A methionine on one of the target's helices sits amid the site studied here, touched by three residues of the starting nanobody. The target is a DUF5071 domain-containing protein from Gammaproteobacteria. All structures and outcomes below are computed predictions, plausible but untested by experiment.

Target sequence: MEEAQTAAPQKAGICWIQEAQWPRLLDIAEDHDLLESTWEEWRAKTEEMIEVFATRQIFIDRVEVDVEELLAWCNEKGKPVNASSRAEYVTAKMMAQKALPSAD

Starting nanobody: EVQLVESGGGLVQPGGSLRLSCAASGSIDIISSPAWYRQAPGKGRELVAGIDSDGDTDYADSVKGRFTISRDNAKNTLYLQMNSLRPEDTAVYYCAFYFRASSTDITFAYWGQGTLVTVSS

Structure prediction before any mutation:
Amino acid sequence: MEEAQTAAPQKAGICWIQEAQWPRLLDIAEDHDLLESTWEEWRAKTEEMIEVFATRQIFIDRVEVDVEELLAWCNEKGKPVNASSRAEYVTAKMMAQKALPSAD
Amino acid sequence: EVQLVESGGGLVQPGGSLRLSCAASGSIDIISSPAWYRQAPGKGRELVAGIDSDGDTDYADSVKGRFTISRDNAKNTLYLQMNSLRPEDTAVYYCAFYFRASSTDITFAYWGQGTLVTVSS
């Protein structure tokens, strides 16, 4: 008989694209029509969302994604570049990150 | 809110087996990528085994062939079958679930409190 355990304080992450790569992302993404046409629009909306979550004690990390690496990963997996595959790539990056020892 | 229920840890002799379980419940209605991590005393937390959203499994080289990760999608329950246990497998084992809500591209990670596995003569 094992006890139920409530999860400890958590990590969250979101795909973060540098300004210089935004035009390339729009060029390769199948969902480009759903993406903000400018990096500044996207950045502003994304940072507002990060701030909203922060007021609720949920701290979202900006997981930097290189667009060419994302494309290569998607091609290897046989997936288009879209919101789902970007999130999957971010998840894989977060899972592979080495935790610091005794990070208490 | 997500709740995790871990079970299956304990003391076992070298060469023995244990099966760890971790059930996730709460506000989960999305794709998840579950994983087991472990942390030995004085060391960093390392990935032991994971399942991606496509169901592909990945294992640390040190456990490949001895450990098997699996899940029951209907129950959002993650398992780790640990065979041929060695003293170096002694660690606190943590389950983790990485998920996103269907309407957002945020990945959330939840971790259990851990269960101790001790492999000793």

Numbering runs sequentially along each chain, without an antibody scheme. Each step mutates the running best, and residues are the binder's unless assigned to the target.

Q: Does valine in place of both Ile106 and Thr107, in CDR3, hurt binding?

A: No, it is predicted to help, and both mutations are kept. Val106 still touches target Met49 and Ile60 but leaves Ile14 and Phe53. Val107 trades a hydrogen bond to target Thr91 for added packing against Ala87 and Val90, keeping its backbone bond to Gly13. This patch may prefer a nonpolar side chain, though neither mutation is tested alone.

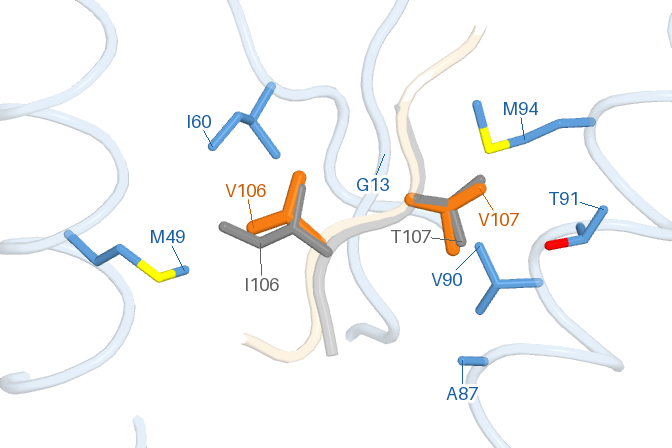
Val106 and Val107 near target Met49, Ile60 and Thr91, with old side chains gray, new ones orange and target residues blue. In every panel, a dashed line is a polar contact in that particular model; the text counts only contacts that most of the models share.

Q: Describe the change in predicted affinity with asparagine in place of Ser32, phenylalanine in place of Tyr98 and glutamate in place of Ala109.

A: Predicted affinity rises, and all three carry forward. In CDR3, Glu109 forms a salt bridge with target Lys98, which alanine cannot do. Phe98 also reaches that lysine while staying against target Thr91, Met94 and Met95. The pose shifts, bringing framework Tyr37 and Arg45 to the lysine too. Asn32, in CDR1, makes no lasting contact.

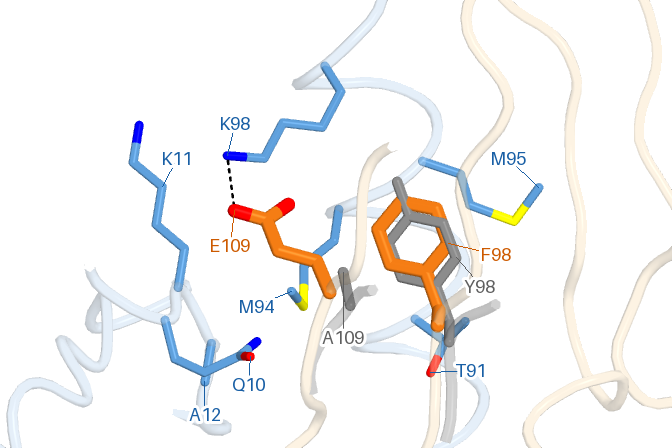
Glu109 and Phe98 with target Lys11, Met94, Met95 and Lys98.

Q: Indicate whether alanine in place of Ser33, with leucine in place of Glu109, raises, lowers or preserves binding.

A: The pair lowers predicted binding sharply. Position 33 only grazes the target either way. Leu109 retains backbone bonds to target Gln10 and Lys11 but has no charge to pair with target Lys98, which Tyr37 and Arg45 also release.

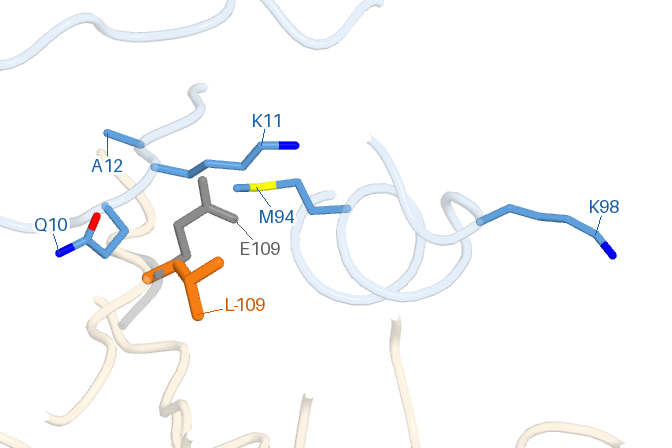
Leu109 with target Gln10, Lys11 and Lys98.

Q: How does tyrosine in place of Ala35, in CDR1, affect recognition of the target?

A: Modelled recognition suffers badly. The ring presses against target Met95, which alanine only brushes, but the pose moves and Tyr37 and Arg45 lose their hydrogen bonds to the target backbone. There is probably too little room for it.

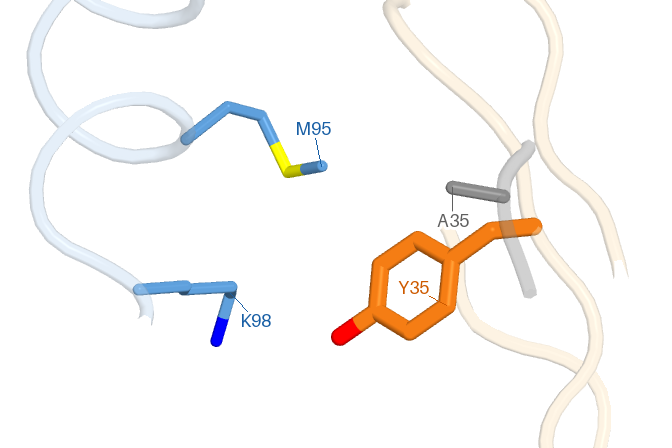
Tyr35 with target Met95 and Lys98.

Q: Is isoleucine in place of Phe108, with asparagine in place of Glu109, likely to hurt the interaction?

A: Yes, it likely hurts a great deal. Position 108 moves from target Gln10 and Ala12 to Pro9 and Ile58. Neutral Asn109 loses the salt bridge to target Lys98, and the shifted pose again separates Tyr37 and Arg45 from that lysine.

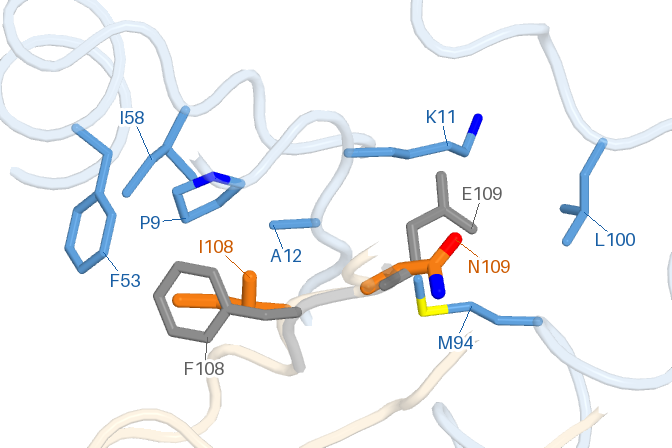
Ile108 and Asn109 with target Pro9, Lys11 and Ile58.

Q: Would alanine in place of Ser33, alone, give me a better binder?

A: No, a predicted equivalent, so serine stays. Alanine merely skims target Thr91 and Met95. This points to Leu109 as the cause of the earlier drop that included Ala33.

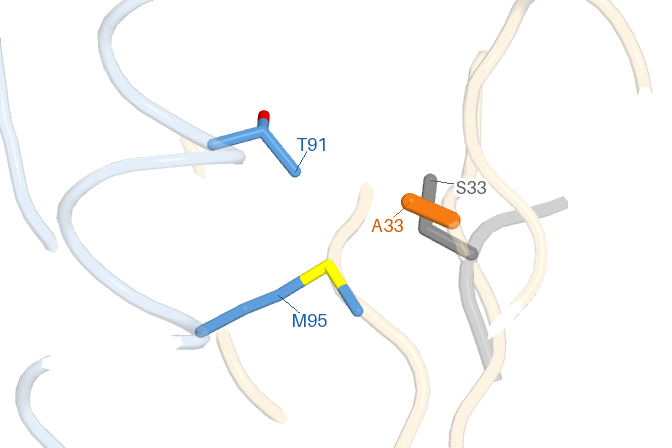
Ala33 with target Thr91 and Met95.

Q: Do valine in place of Phe98, asparagine in place of Arg100 and aspartate in place of Glu109 hurt binding?

A: Yes, predicted binding falls steeply, and the model cannot place the binder reliably. The mutations shorten three CDR3 side chains that touch target Met94, Ala87 and Lys98, respectively, but without a trustworthy structure the cause stays uncertain.

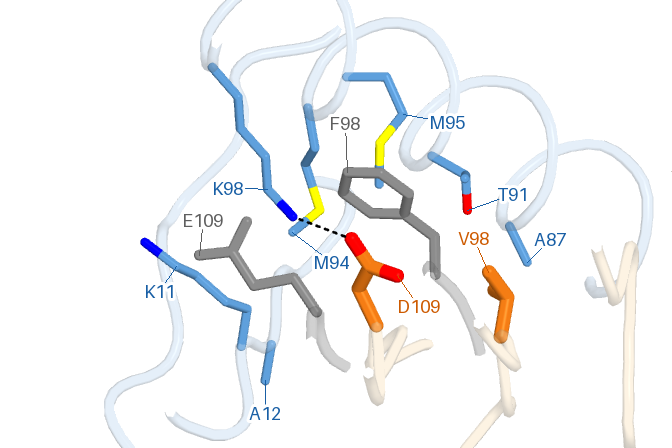
Val98 and Asp109 with target Lys11, Met94, Met95 and Lys98.

Q: Describe the change in predicted affinity with serine in place of Pro34.

A: Predicted affinity rises, and Ser34 joins the running best. Like proline, it hardly touches target Met95. Its CDR1 neighbours do more: Asn32 now hydrogen-bonds to target Thr91 and Ser33 rests against Met95, although Asp54 loses a salt bridge to target Lys77. Removing proline's constraint may let the loop settle.

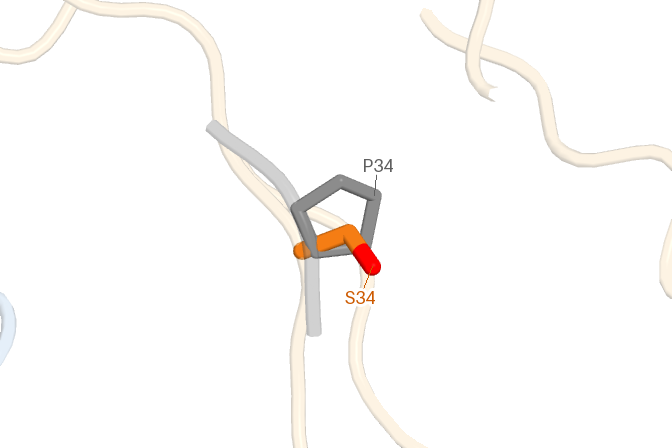
Ser34, with no target residue close enough to draw.

Q: Indicate whether tryptophan in place of Ser34, alanine in place of Asp56 and methionine in place of Val107 raise, lower or preserve binding.

A: They lower predicted binding greatly. Trp34 adds bulk without new packing, and Ser33 leaves target Met95. Ala56, in CDR2, forfeits a salt bridge to target Lys77. Met107 reaches further, to target Ile14 and Val90, but the blame cannot be divided.

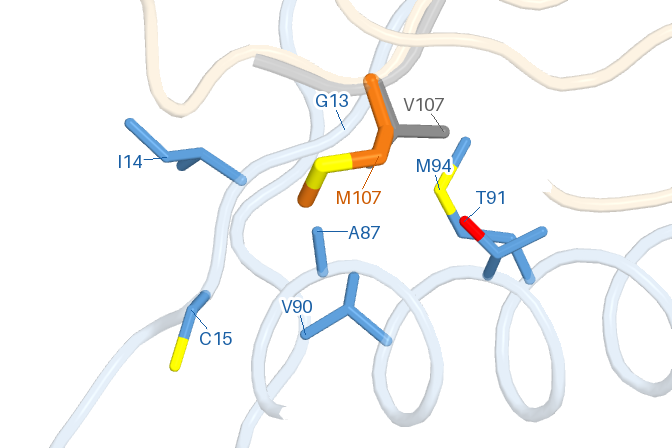
Met107 with target Ile14, Ala87, Val90 and Met94.

Q: How do alanine in place of Val107, tyrosine in place of Phe108 and aspartate in place of Glu109 affect recognition?

A: Predicted recognition suffers severely. Ala107 loses target Ala87, and Tyr108 loses target Phe53 and Ile58. Asp109 keeps the salt bridge to target Lys98 but not the backbone bonds to Gln10 and Lys11, so that charge pair alone seems insufficient.

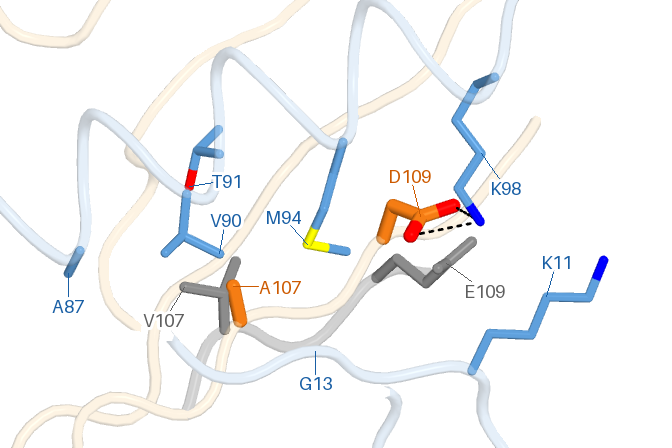
Ala107 and Asp109 with target Lys11, Ala87, Met94 and Lys98.

Q: Are glutamate in place of Arg100, glycine in place of Asp105 and isoleucine in place of Val107 likely to hurt the interaction?

A: No, it probably stays about the same, and none is kept. Position 100 scarcely meets the target with either charge. Gly105 gives up packing on target Ile14, while Ile107 adds target Thr91 to valine's contacts.

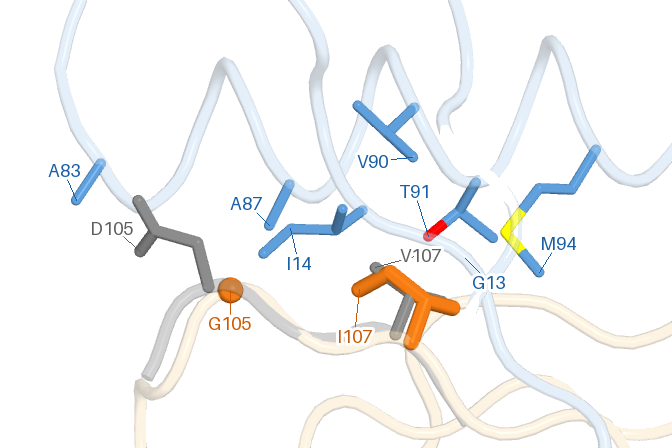
Ile107 and Gly105 with target Ile14, Ala87, Thr91 and Met94.

Q: Would glutamine in place of Ser33, isoleucine in place of Ala35 and lysine in place of Ser53 give me a better binder?

A: No, a much worse one is predicted. Lys53, in CDR2, gains a salt bridge to target Glu88, and Gln33 and Ile35 both touch target Met95. Yet the pose shifts and Tyr37 loses its bond to that methionine's backbone, perhaps through crowding at position 35 again.

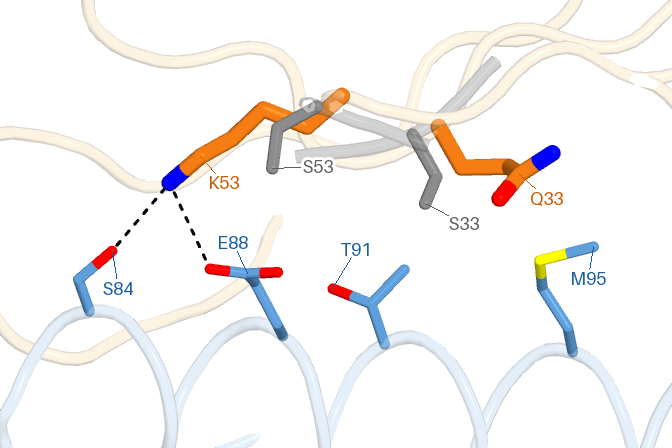
Lys53 and Gln33 with target Ser84, Glu88 and Met95.

Q: Does glutamine in place of Glu109 hurt binding?

A: Yes, predicted binding weakens. Glutamine is nearly the same shape and still bonds through its backbone to target Gln10 and Lys11, but the salt bridge to target Lys98 disappears, along with Arg45's bond there. This single mutation is the clearest evidence that the charge matters.

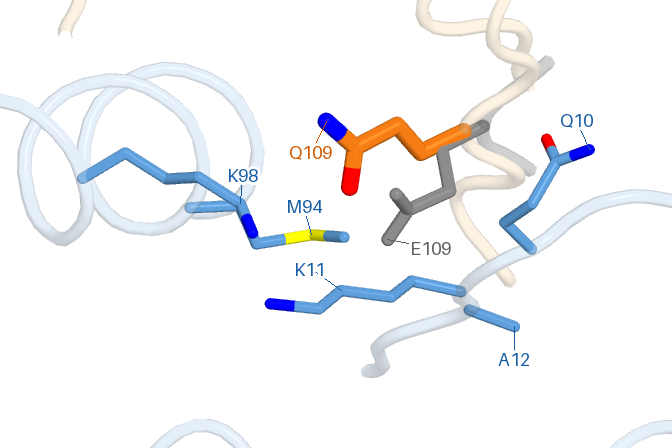
Gln109 with target Gln10, Lys11 and Lys98.

Q: Describe the change in predicted affinity with leucine in place of Val106 and aspartate in place of Tyr110.

A: Predicted affinity holds steady, and the running best stands. Leu106 adds target Ile14 and Phe53, while Phe108 loses the latter, so the gains may be offset. Asp110 exchanges packing against target Gln10 for a hydrogen bond.

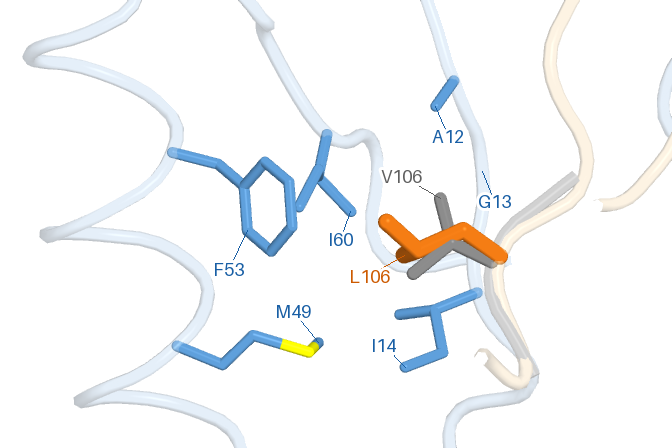
Leu106 with target Ile14, Met49, Phe53 and Ile60.

Q: Indicate whether glycine in place of Asp105 raises, lowers or preserves binding.

A: It preserves predicted binding and is not adopted. Packing against target Ile14 fades to a light touch, suggesting that the aspartate contributes little.

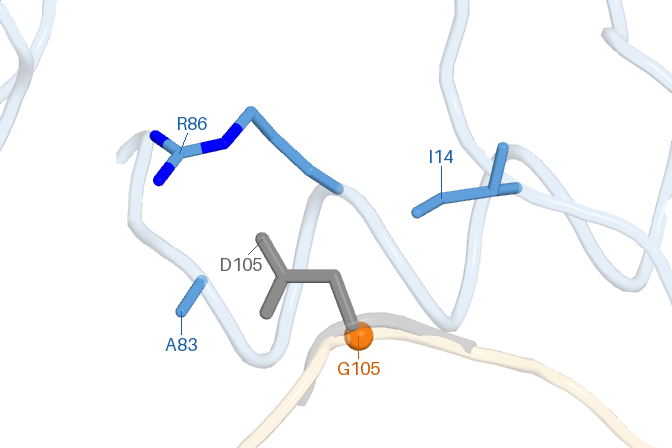
Gly105 with target Ile14, Ala83 and Arg86.

Q: How do proline in place of Ala35, leucine in place of Asp54 and isoleucine in place of Phe98 affect recognition?

A: Modelled recognition suffers heavily. Leu54 removes a like-charge pairing with target Glu88, but also a salt bridge to target Lys79. Ile98 no longer reaches target Met94. Pro35 leans on target Met95, and the backbone grips of Tyr37 and Arg45 vanish. Any of the three could be responsible.

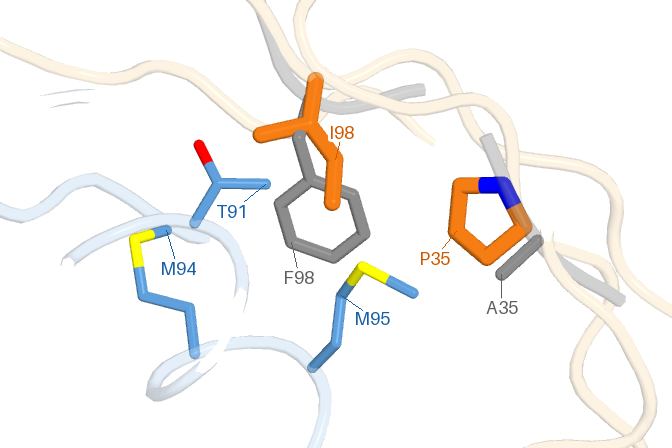
Ile98 and Pro35 with target Thr91, Met94 and Met95.

Q: Is glutamate in place of Arg100, with leucine in place of Glu109, likely to hurt the interaction?

A: Yes, a large loss is expected. Glu100 touches target Ala87, but Leu109 gives up target Lys98, as do Tyr37 and Arg45 in the shifted pose. Since Glu100 was tolerated earlier, leucine is the likelier cause.

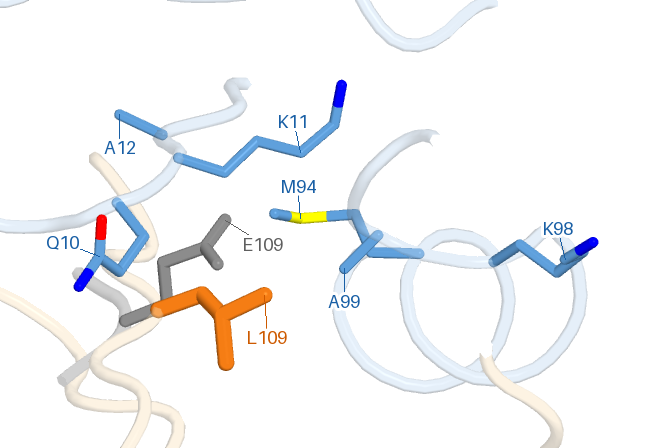
Leu109 with target Gln10, Lys11 and Lys98.

Q: Would serine in place of Asn32, aspartate in place of Arg100 and leucine in place of Val107 give me a better binder?

A: No, a worse one is predicted. Ser32 keeps the hydrogen bond to target Thr91, and Asp100 remains peripheral. Leu107 adds target Val90 and Thr91, while Ser33 and Phe108 lose target Met95 and Phe53, respectively. The contacts reveal no clear cause.

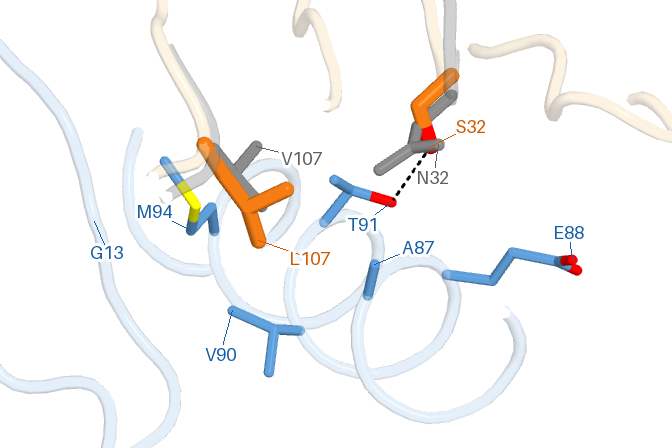
Leu107 and Ser32 with target Ala87, Val90, Thr91 and Met94.

Q: Do isoleucine in place of Phe99 and aspartate in place of Ala101 hurt binding?

A: No, they are predicted to help, and both are kept. Neither CDR3 position holds a lasting contact before or after. Arg45 gains target Leu100 and Tyr37 loses target Ala99, which hardly explains the improvement.

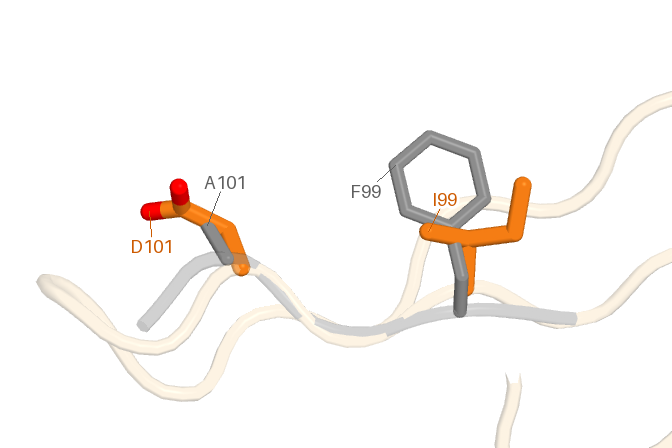
Ile99 and Asp101, with no target residue close enough to draw.

This design is the best overall, with a confidently modelled interface and predicted binding far better than the start's. It carries Asn32, Ser34, Phe98, Ile99, Asp101, Val106, Val107 and Glu109.

Final sequence: EVQLVESGGGLVQPGGSLRLSCAASGSIDIINSSAWYRQAPGKGRELVAGIDSDGDTDYADSVKGRFTISRDNAKNTLYLQMNSLRPEDTAVYYCAFFIRDSSTDVVFEYWGQGTLVTVSS

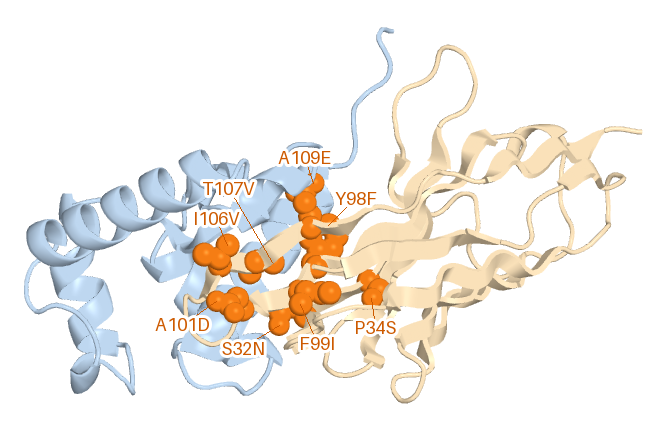
The final complex, target pale blue and binder pale orange, with side chains that differ from the start as orange spheres.

The predictions favor a CDR3 that bonds through its backbone to target Lys11 and Gly13, with glutamate at 109 pairing with target Lys98. They favor nonpolar side chains around it: a ring at 98 against target Met94 and Met95, valine or leucine at 106 by target Met49 and Ile60, valine or isoleucine at 107, and phenylalanine at 108. Positions 100 and 105 appear tolerant.

Elsewhere, the preferred designs have serine rather than proline at 34, Asn32 bonded to target Thr91, CDR2 aspartates facing target Lys77 and Lys79, and Tyr37 and Arg45 holding the target backbone. The predictions argue against removing the charge at 109, enlarging Ala35 or shrinking the ring at 98, though that last change is only tried alongside others. Extra contacts tend not to pay when they dislodge the framework from target Met95 and Lys98.